The target is a DUF2922 domain-containing protein from Bacillaceae, possibly just one domain of it, and the binder is a 126-residue nanobody.

Target sequence: MAKTLELQFDTRDNKPFSITLSDPVEPVNPAAIAAAMEAIIAQNCFTTSGGDVTAKKGARIVERNENEIVIS

Starting nanobody: QVQLQESGGGLVAAGGSLRLSCAASGNISNIRIEGWYRQAPGKERELVASITSDGRTNYADSVKGRFTISRDNAKNTVYLAMASLKPEDTAVYYCAALDFPSYLYDSDHIPASLYWGQGTQVTVSS

In silico complex, binder last:
Amino acid sequence: MAKTLELQFDTRDNKPFSITLSDPVEPVNPAAIAAAMEAIIAQNCFTTSGGDVTAKKGARIVERNENEIVIS
Amino acid sequence: QVQLQESGGGLVAAGGSLRLSCAASGNISNIRIEGWYRQAPGKERELVASITSDGRTNYADSVKGRFTISRDNAKNTVYLAMASLKPEDTAVYYCAALDFPSYLYDSDHIPASLYWGQGTQVTVSS
């Protein structure tokens, strides 16, 4: 089972920007994640289609489960 | 996989100085942001200082003028020089690195890996 942690940000022009982290450390530490997102914002080192990254929007764990259907 | 190894923590008297080091090793692609965080007993982990690969720095207000973050790109090592230490600086200090693939295809949906060190204790006695 693969889990990812999606970090979602607001941008100047309100267009979506996200950073997706593979193999997140569990249990998730919300304060550590928030602090890492603030570092991303403060450094403003990404060029996005919506301009500067301005604020944290949210974060979520995404888990993908697959059941293969046999089709012969 | 990237491993982060912290060193330099310890016990120091108020007004003293310490230098923390964070060495990155392993399969490094493109570390773009590195930082130092701290967590005091009973408090949430907070950003202390961060640095980009091109050398831009940011500091929490509580440490501005006393702490300096720097990077040695040849050694993949980030330093936190801490001066004028106060008892309220007592915490476990963690380094973190945000690593990216060498090539990016979508500037608005970026895959990355976030790595944390194990933490090093800094204790400032009054």

The site spans a strand (Pro16 to Ser22), an alanine-rich helical face (Ala31 to Gln43) and a loop (Cys45 to Ser49). The nanobody's CDR3 pairs with the strand, its framework lies against the helix, and CDR1 and CDR2 gather around target Gln43. Numbering is sequential along each chain and follows no antibody scheme.

Nothing here has been made or measured; all structures and outcomes are computed. Each mutant is built on and compared with the reference, the best design so far. Mutations are always in the binder.

If you make T52Q+R56T in CDR2, predicted binding goes down. In the reference, Thr52 rests against target Gln43 and Arg56 hydrogen-bonds to that residue's backbone. The mutant cannot be placed reliably, so disruption around Gln43 is only an inference. The starting design remains the reference.

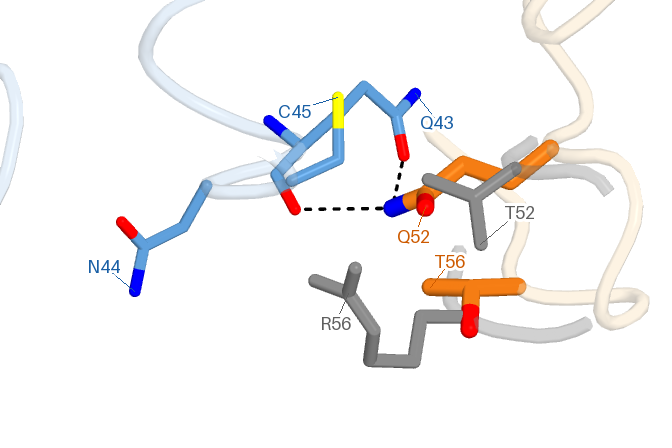
T52Q+R56T near target Gln43, Asn44 and Cys45, with old side chains in gray, new ones in orange and target residues in blue. Only one of the repeated predictions is pictured each time, with dashes for its possible hydrogen bonds; the text follows the consensus of the predictions, so the two can differ.

When N58I+Y105S is modeled, the complex is stabilized. In CDR2, Asn58 touches target Ala42, while Ile58 covers both Ala42 and Gln43, suggesting that a nonpolar side chain suits this end of the helix. CDR3 position 105 makes no consistent contact before or after, and binder Ile33 loses its contact with target Ile40. Neither mutation is isolated, and both carry forward.

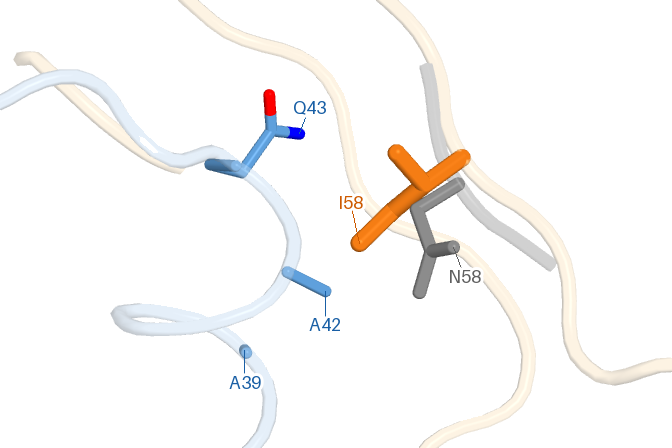
N58I beside target Ala39, Ala42 and Gln43.

Summary line: I58N+H109G+I110Y and predicted binding. Direction: sharply downward. The mutant undoes Ile58, removes a histidine that grazes target Ser18, and replaces CDR3 Ile110, which nestles against target Phe17, Ile19 and Phe46. Tyrosine may fit that hydrophobic patch less well, but there is no dependable structure to confirm it. The reference stands.

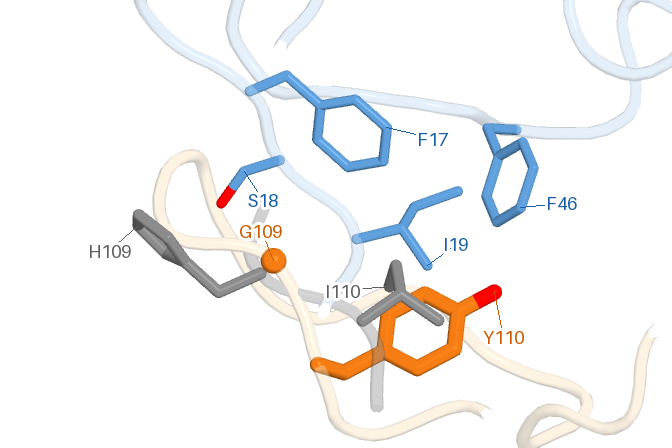
I110Y and H109G with target Phe17, Ser18, Ile19 and Phe46.

When I33Y+S113G is introduced, the complex is predicted to be much weaker. Ile33 in CDR1 sits against target Cys45, and Ser113 in CDR3 hydrogen-bonds to target Ser22. A tyrosine ring may crowd the first contact, and glycine has no hydroxyl for the second, though the mutant's placement is uncertain. Neither is kept.

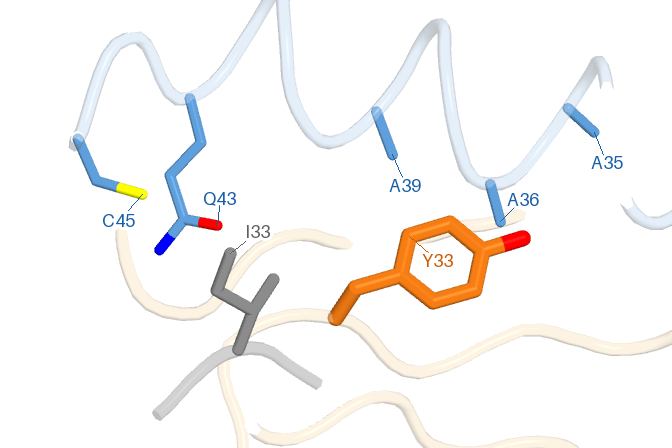
I33Y near target Ala36, Ala39, Gln43 and Cys45.

Modeling suggests that, with L98Y+A112M in CDR3, the binder loses a great deal of affinity. Leu98 meets target Ile40, while Ala112 pairs backbone to backbone with target Thr20 and Ser22. Both replacements add bulk where space may be short. No trustworthy arrangement emerges, and the reference is unchanged.

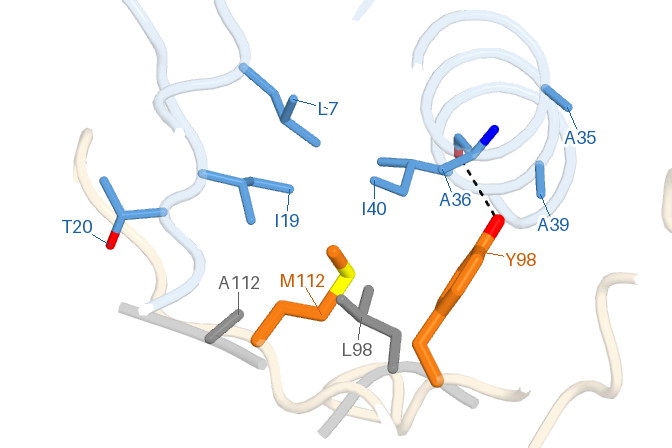
A112M and L98Y with target Ile19, Thr20, Ala36 and Ile40.

Entry — S50T+A112V: a large predicted regression from the reference. Ser50 in CDR2 lies against target Gln43 and hydrogen-bonds to it, and Ala112 lines the target strand. Each mutation adds a branch next to the backbone, which could obstruct these close approaches. The new contacts are unresolved, and the pair is dropped.

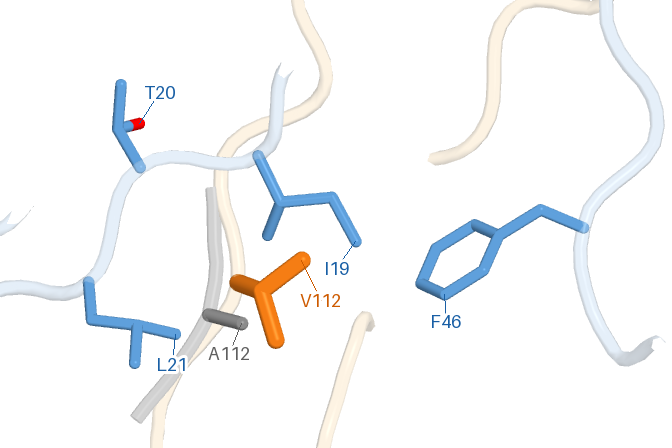
A112V beside target Ile19, Thr20, Leu21 and Phe46.

If you make R56N+A112G, predicted binding goes up. Arg56 only brushes target Gln43 in this reference, whereas Asn56 hydrogen-bonds to it, as a short amide is well equipped to do. Gly112 preserves the backbone pairing with target Thr20 and Ser22, and binder His109 gains packing and a hydrogen bond with Thr20. Either site could supply the gain. This mutant becomes the reference.

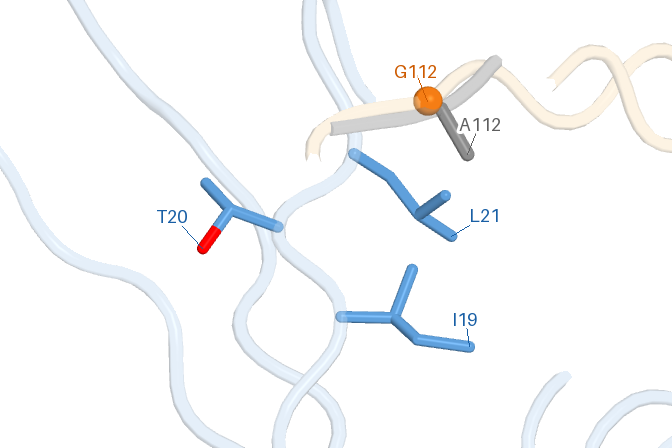
A112G beside target Ile19, Thr20 and Leu21.

When I33L+S50L is modeled, the complex is strongly destabilized. Leucine reshapes the side chain facing target Cys45 at position 33, and at position 50 it replaces a small hydrogen-bonding partner of target Gln43 with a larger, greasy one. That polar loss is a plausible cause, but the model gives no reliable geometry. The reference holds.

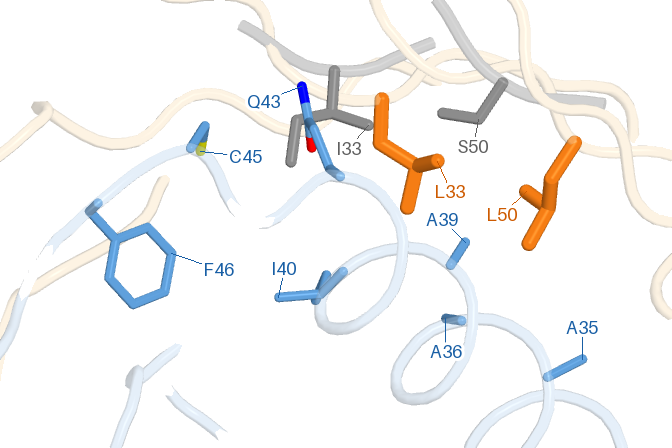
I33L+S50L near target Ala39, Ile40, Gln43 and Cys45.

Summary line: I110Y+G112A and predicted binding. Direction: downward. Tyr110 keeps isoleucine's contacts with target Phe17 and Phe46 and adds Ile19, and both mutated positions retain their backbone pairing. Binder His109, however, lets go of target Thr20. Touching more of the patch does not ensure a better design, and neither mutation carries forward.

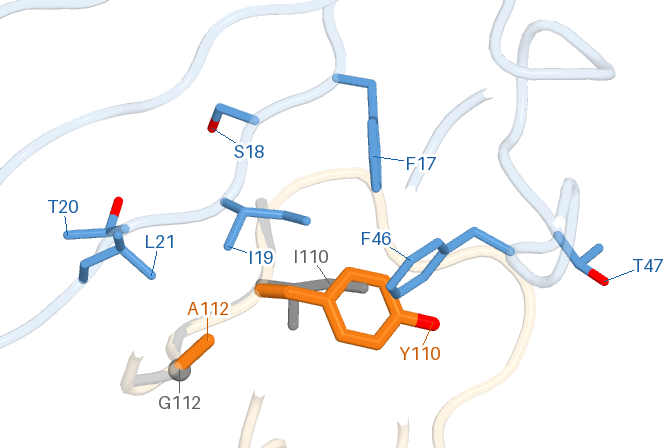
I110Y+G112A with target Phe17, Ile19, Thr20 and Phe46.

When I33S+L98Y is introduced, the computed complex is far weaker. Ile33 and Leu98 present aliphatic surfaces to target Cys45 and Ile40, respectively. Serine offers less surface and tyrosine needs more room, so both may spoil the fit, although the mutant has no convincing docked position. The reference stays.

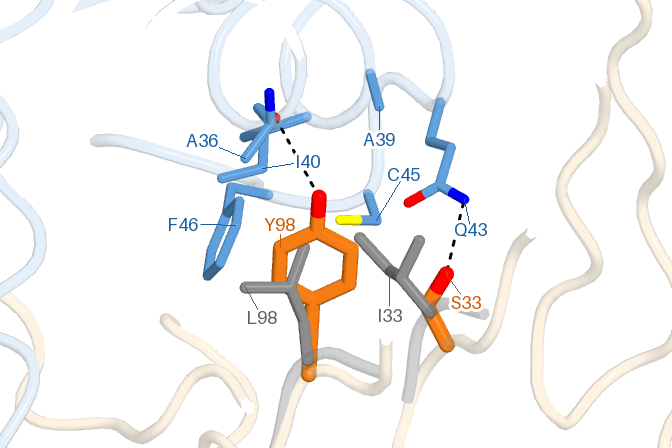
L98Y and I33S near target Ile40, Gln43, Cys45 and Phe46.

Modeling suggests that, with F100T+L104V+I110M in CDR3, the binder gains affinity. Thr100 keeps phenylalanine's contact with target Phe46 but gives up Ile19, and Val104 only skims target Thr47, where leucine packed. Met110 retains the contacts with target Phe17 and Phe46 and the backbone bonds to Ser18 and Thr20. Binder Leu98 now reaches Phe46, while His109 loses Thr20. Smaller or more flexible side chains may settle better around Phe46, but the contacts alone do not explain the gain. All three enter the reference.

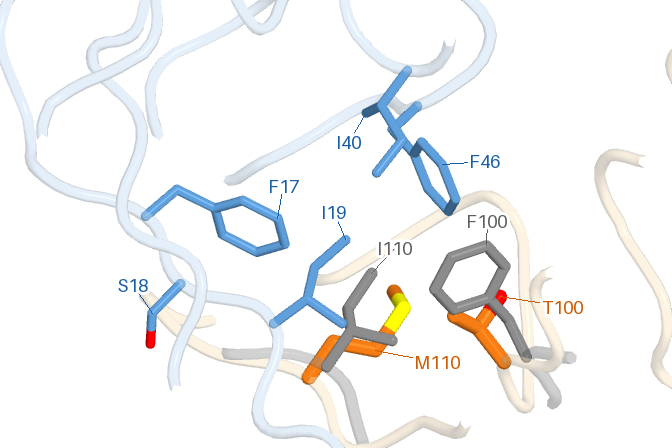
I110M and F100T with target Phe17, Ile19, Ile40 and Phe46.

Entry — S50F+D108Q: a steep predicted regression from the reference. Phenylalanine puts a large ring where Ser50 hydrogen-bonds to target Gln43. Glutamine removes the charge of CDR3 Asp108, whose backbone pairs with target Ser18. Crowding at position 50 would fit the threonine and leucine mutants too, but the binding mode is uncertain. Both mutations are discarded.

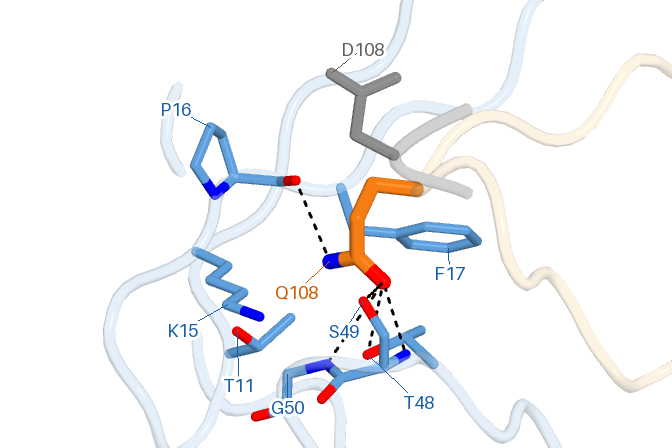
D108Q near target Lys15, Pro16, Phe17 and Ser49.

If you make D108G+G112L, predicted binding falls a long way. Both positions bond through their backbones to the target strand, 108 with Ser18 and 112 with Thr20 and Ser22. Glycine may loosen one end of the pairing while leucine crowds the other; no credible complex is available to check this. The reference is retained.

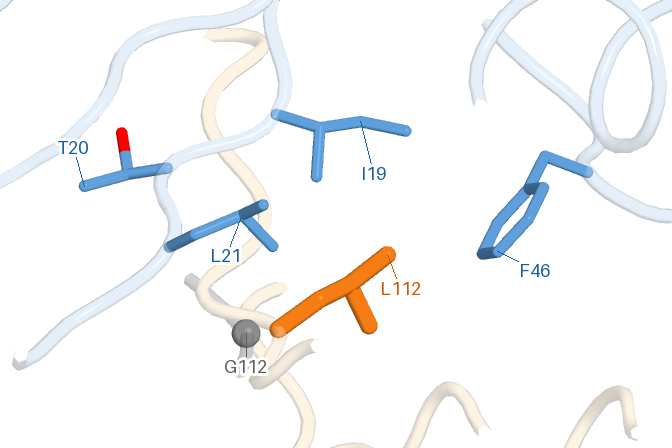
G112L beside target Ile19, Thr20, Leu21 and Phe46.

When I58R+D108H is modeled, the complex is destabilized. Arg58 still covers target Ala42 and Gln43 and adds a hydrogen bond to the Ala42 backbone. His108 keeps the pairing with target Ser18 and also leans on Pro16. Binder Ser50 stops packing against Gln43, but otherwise the contacts give little reason for the decline. The pair is not adopted.

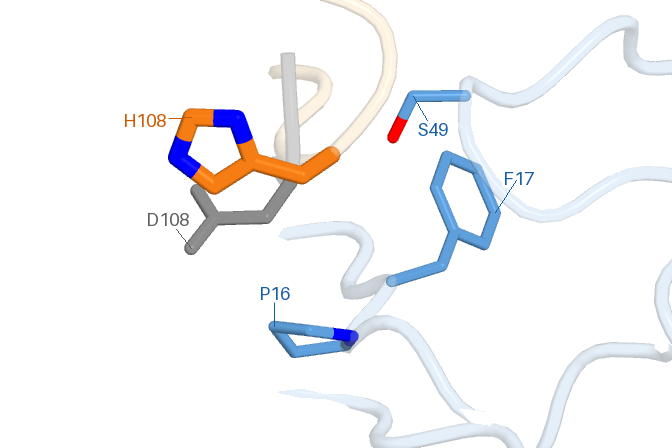
D108H with target Pro16, Phe17 and Ser49.

Summary line: Y103T+P111I+G112N and predicted binding. Direction: steeply downward. CDR3 Tyr103 lies against target Cys45 and pairs with the Thr47 backbone, whereas Thr103 has no lasting contact. Position 111 stays marginal, shifting from target Ile19 and Thr20 to Ser22. Asn112 touches Ile19 and bonds to Thr20 and Ser22, but loses glycine's backbone-to-backbone link with Thr20. Binder Asp108 also unpairs from Ser18, and Thr100 and Ser50 lose packing against Phe46 and Gln43, suggesting a widely disturbed interface. The reference stands.

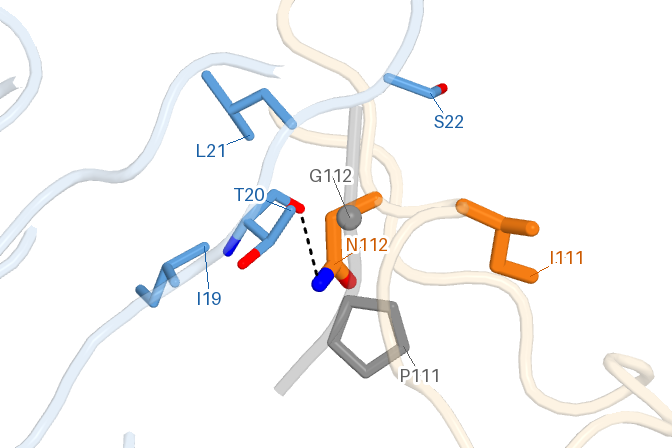
G112N and P111I along target Ile19, Thr20, Leu21 and Ser22.

When N56R+Y103G+D108Y is introduced, the complex is expected to be much weaker. Arg56 bonds only to the backbone of target Gln43, which Asn56 engages more fully, and binder Ser50 loses its packing there. Gly103 gives up target Cys45 and scarcely reaches Thr47. Tyr108 keeps the Ser18 pairing and adds a backbone bond to target Thr20 and contact with Phe46, apparently too little to compensate. None is kept.

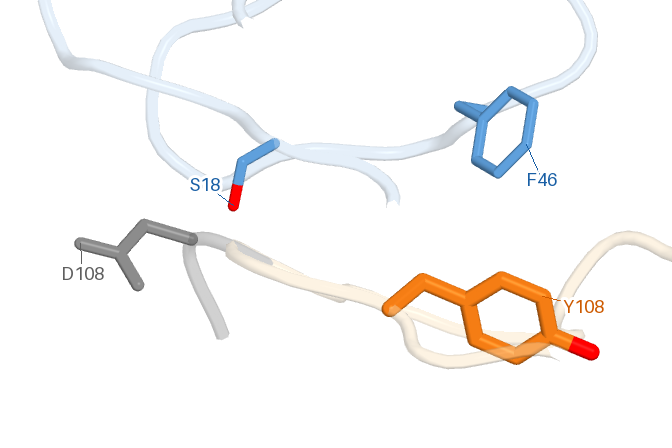
D108Y with target Ser18 and Phe46, the old binder superimposed on the new pose.

The best design overall is the starting nanobody with R56N+N58I+F100T+L104V+Y105S+I110M+A112G. Its predicted binding is far better than the start's, and its interface is modeled with confidence. In this model, binder Ser105 also touches target Phe17 and pairs with the backbones of Thr47 and Ser49.

Final nanobody: QVQLQESGGGLVAAGGSLRLSCAASGNISNIRIEGWYRQAPGKERELVASITSDGNTIYADSVKGRFTISRDNAKNTVYLAMASLKPEDTAVYYCAALDTPSYVSDSDHMPGSLYWGQGTQVTVSS

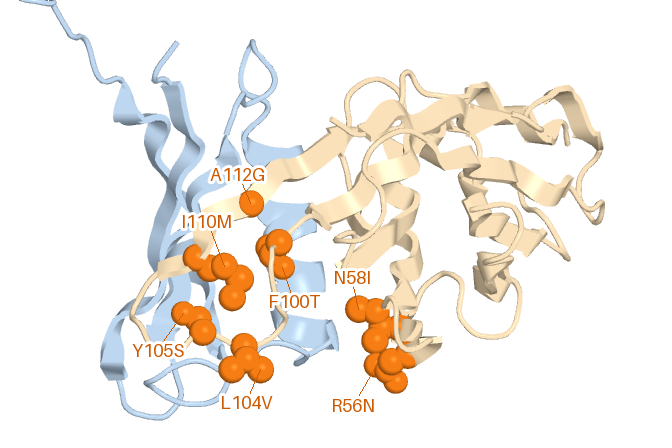
The whole final complex, with the target in pale blue, the binder in pale orange and side chains that differ from the start as orange spheres.

The predictions favor a CDR3 whose backbone pairs with the target strand through positions 108, 110 and 112, and with the target loop through Tyr103 and Ser105. Side-chain preferences are inferred, since every mutation comes with others. Position 112 appears to need a tiny residue, glycine or alanine. The target's hydrophobic patch of Phe17, Ile40 and Phe46 is best served by binder Leu98, Thr100 and Met110 together. Around target Gln43, the models prefer compact polar residues (Ser50, Thr52 and Asn56) flanked by aliphatic Ile33 and Ile58. Framework Tyr37, Leu47 and Trp116 cover alanines of the target helix, though no mutant probes them.

The predictions argue against enlarging positions 50 or 112, placing tyrosine at 33, 98 or 110, or stripping the ring from Tyr103. Every mutant that replaces Ile33 or Asp108 also fares worse. Designs that preserve the backbone pairing and the close polar fit around Gln43 are favored over those that merely add contacts with larger side chains.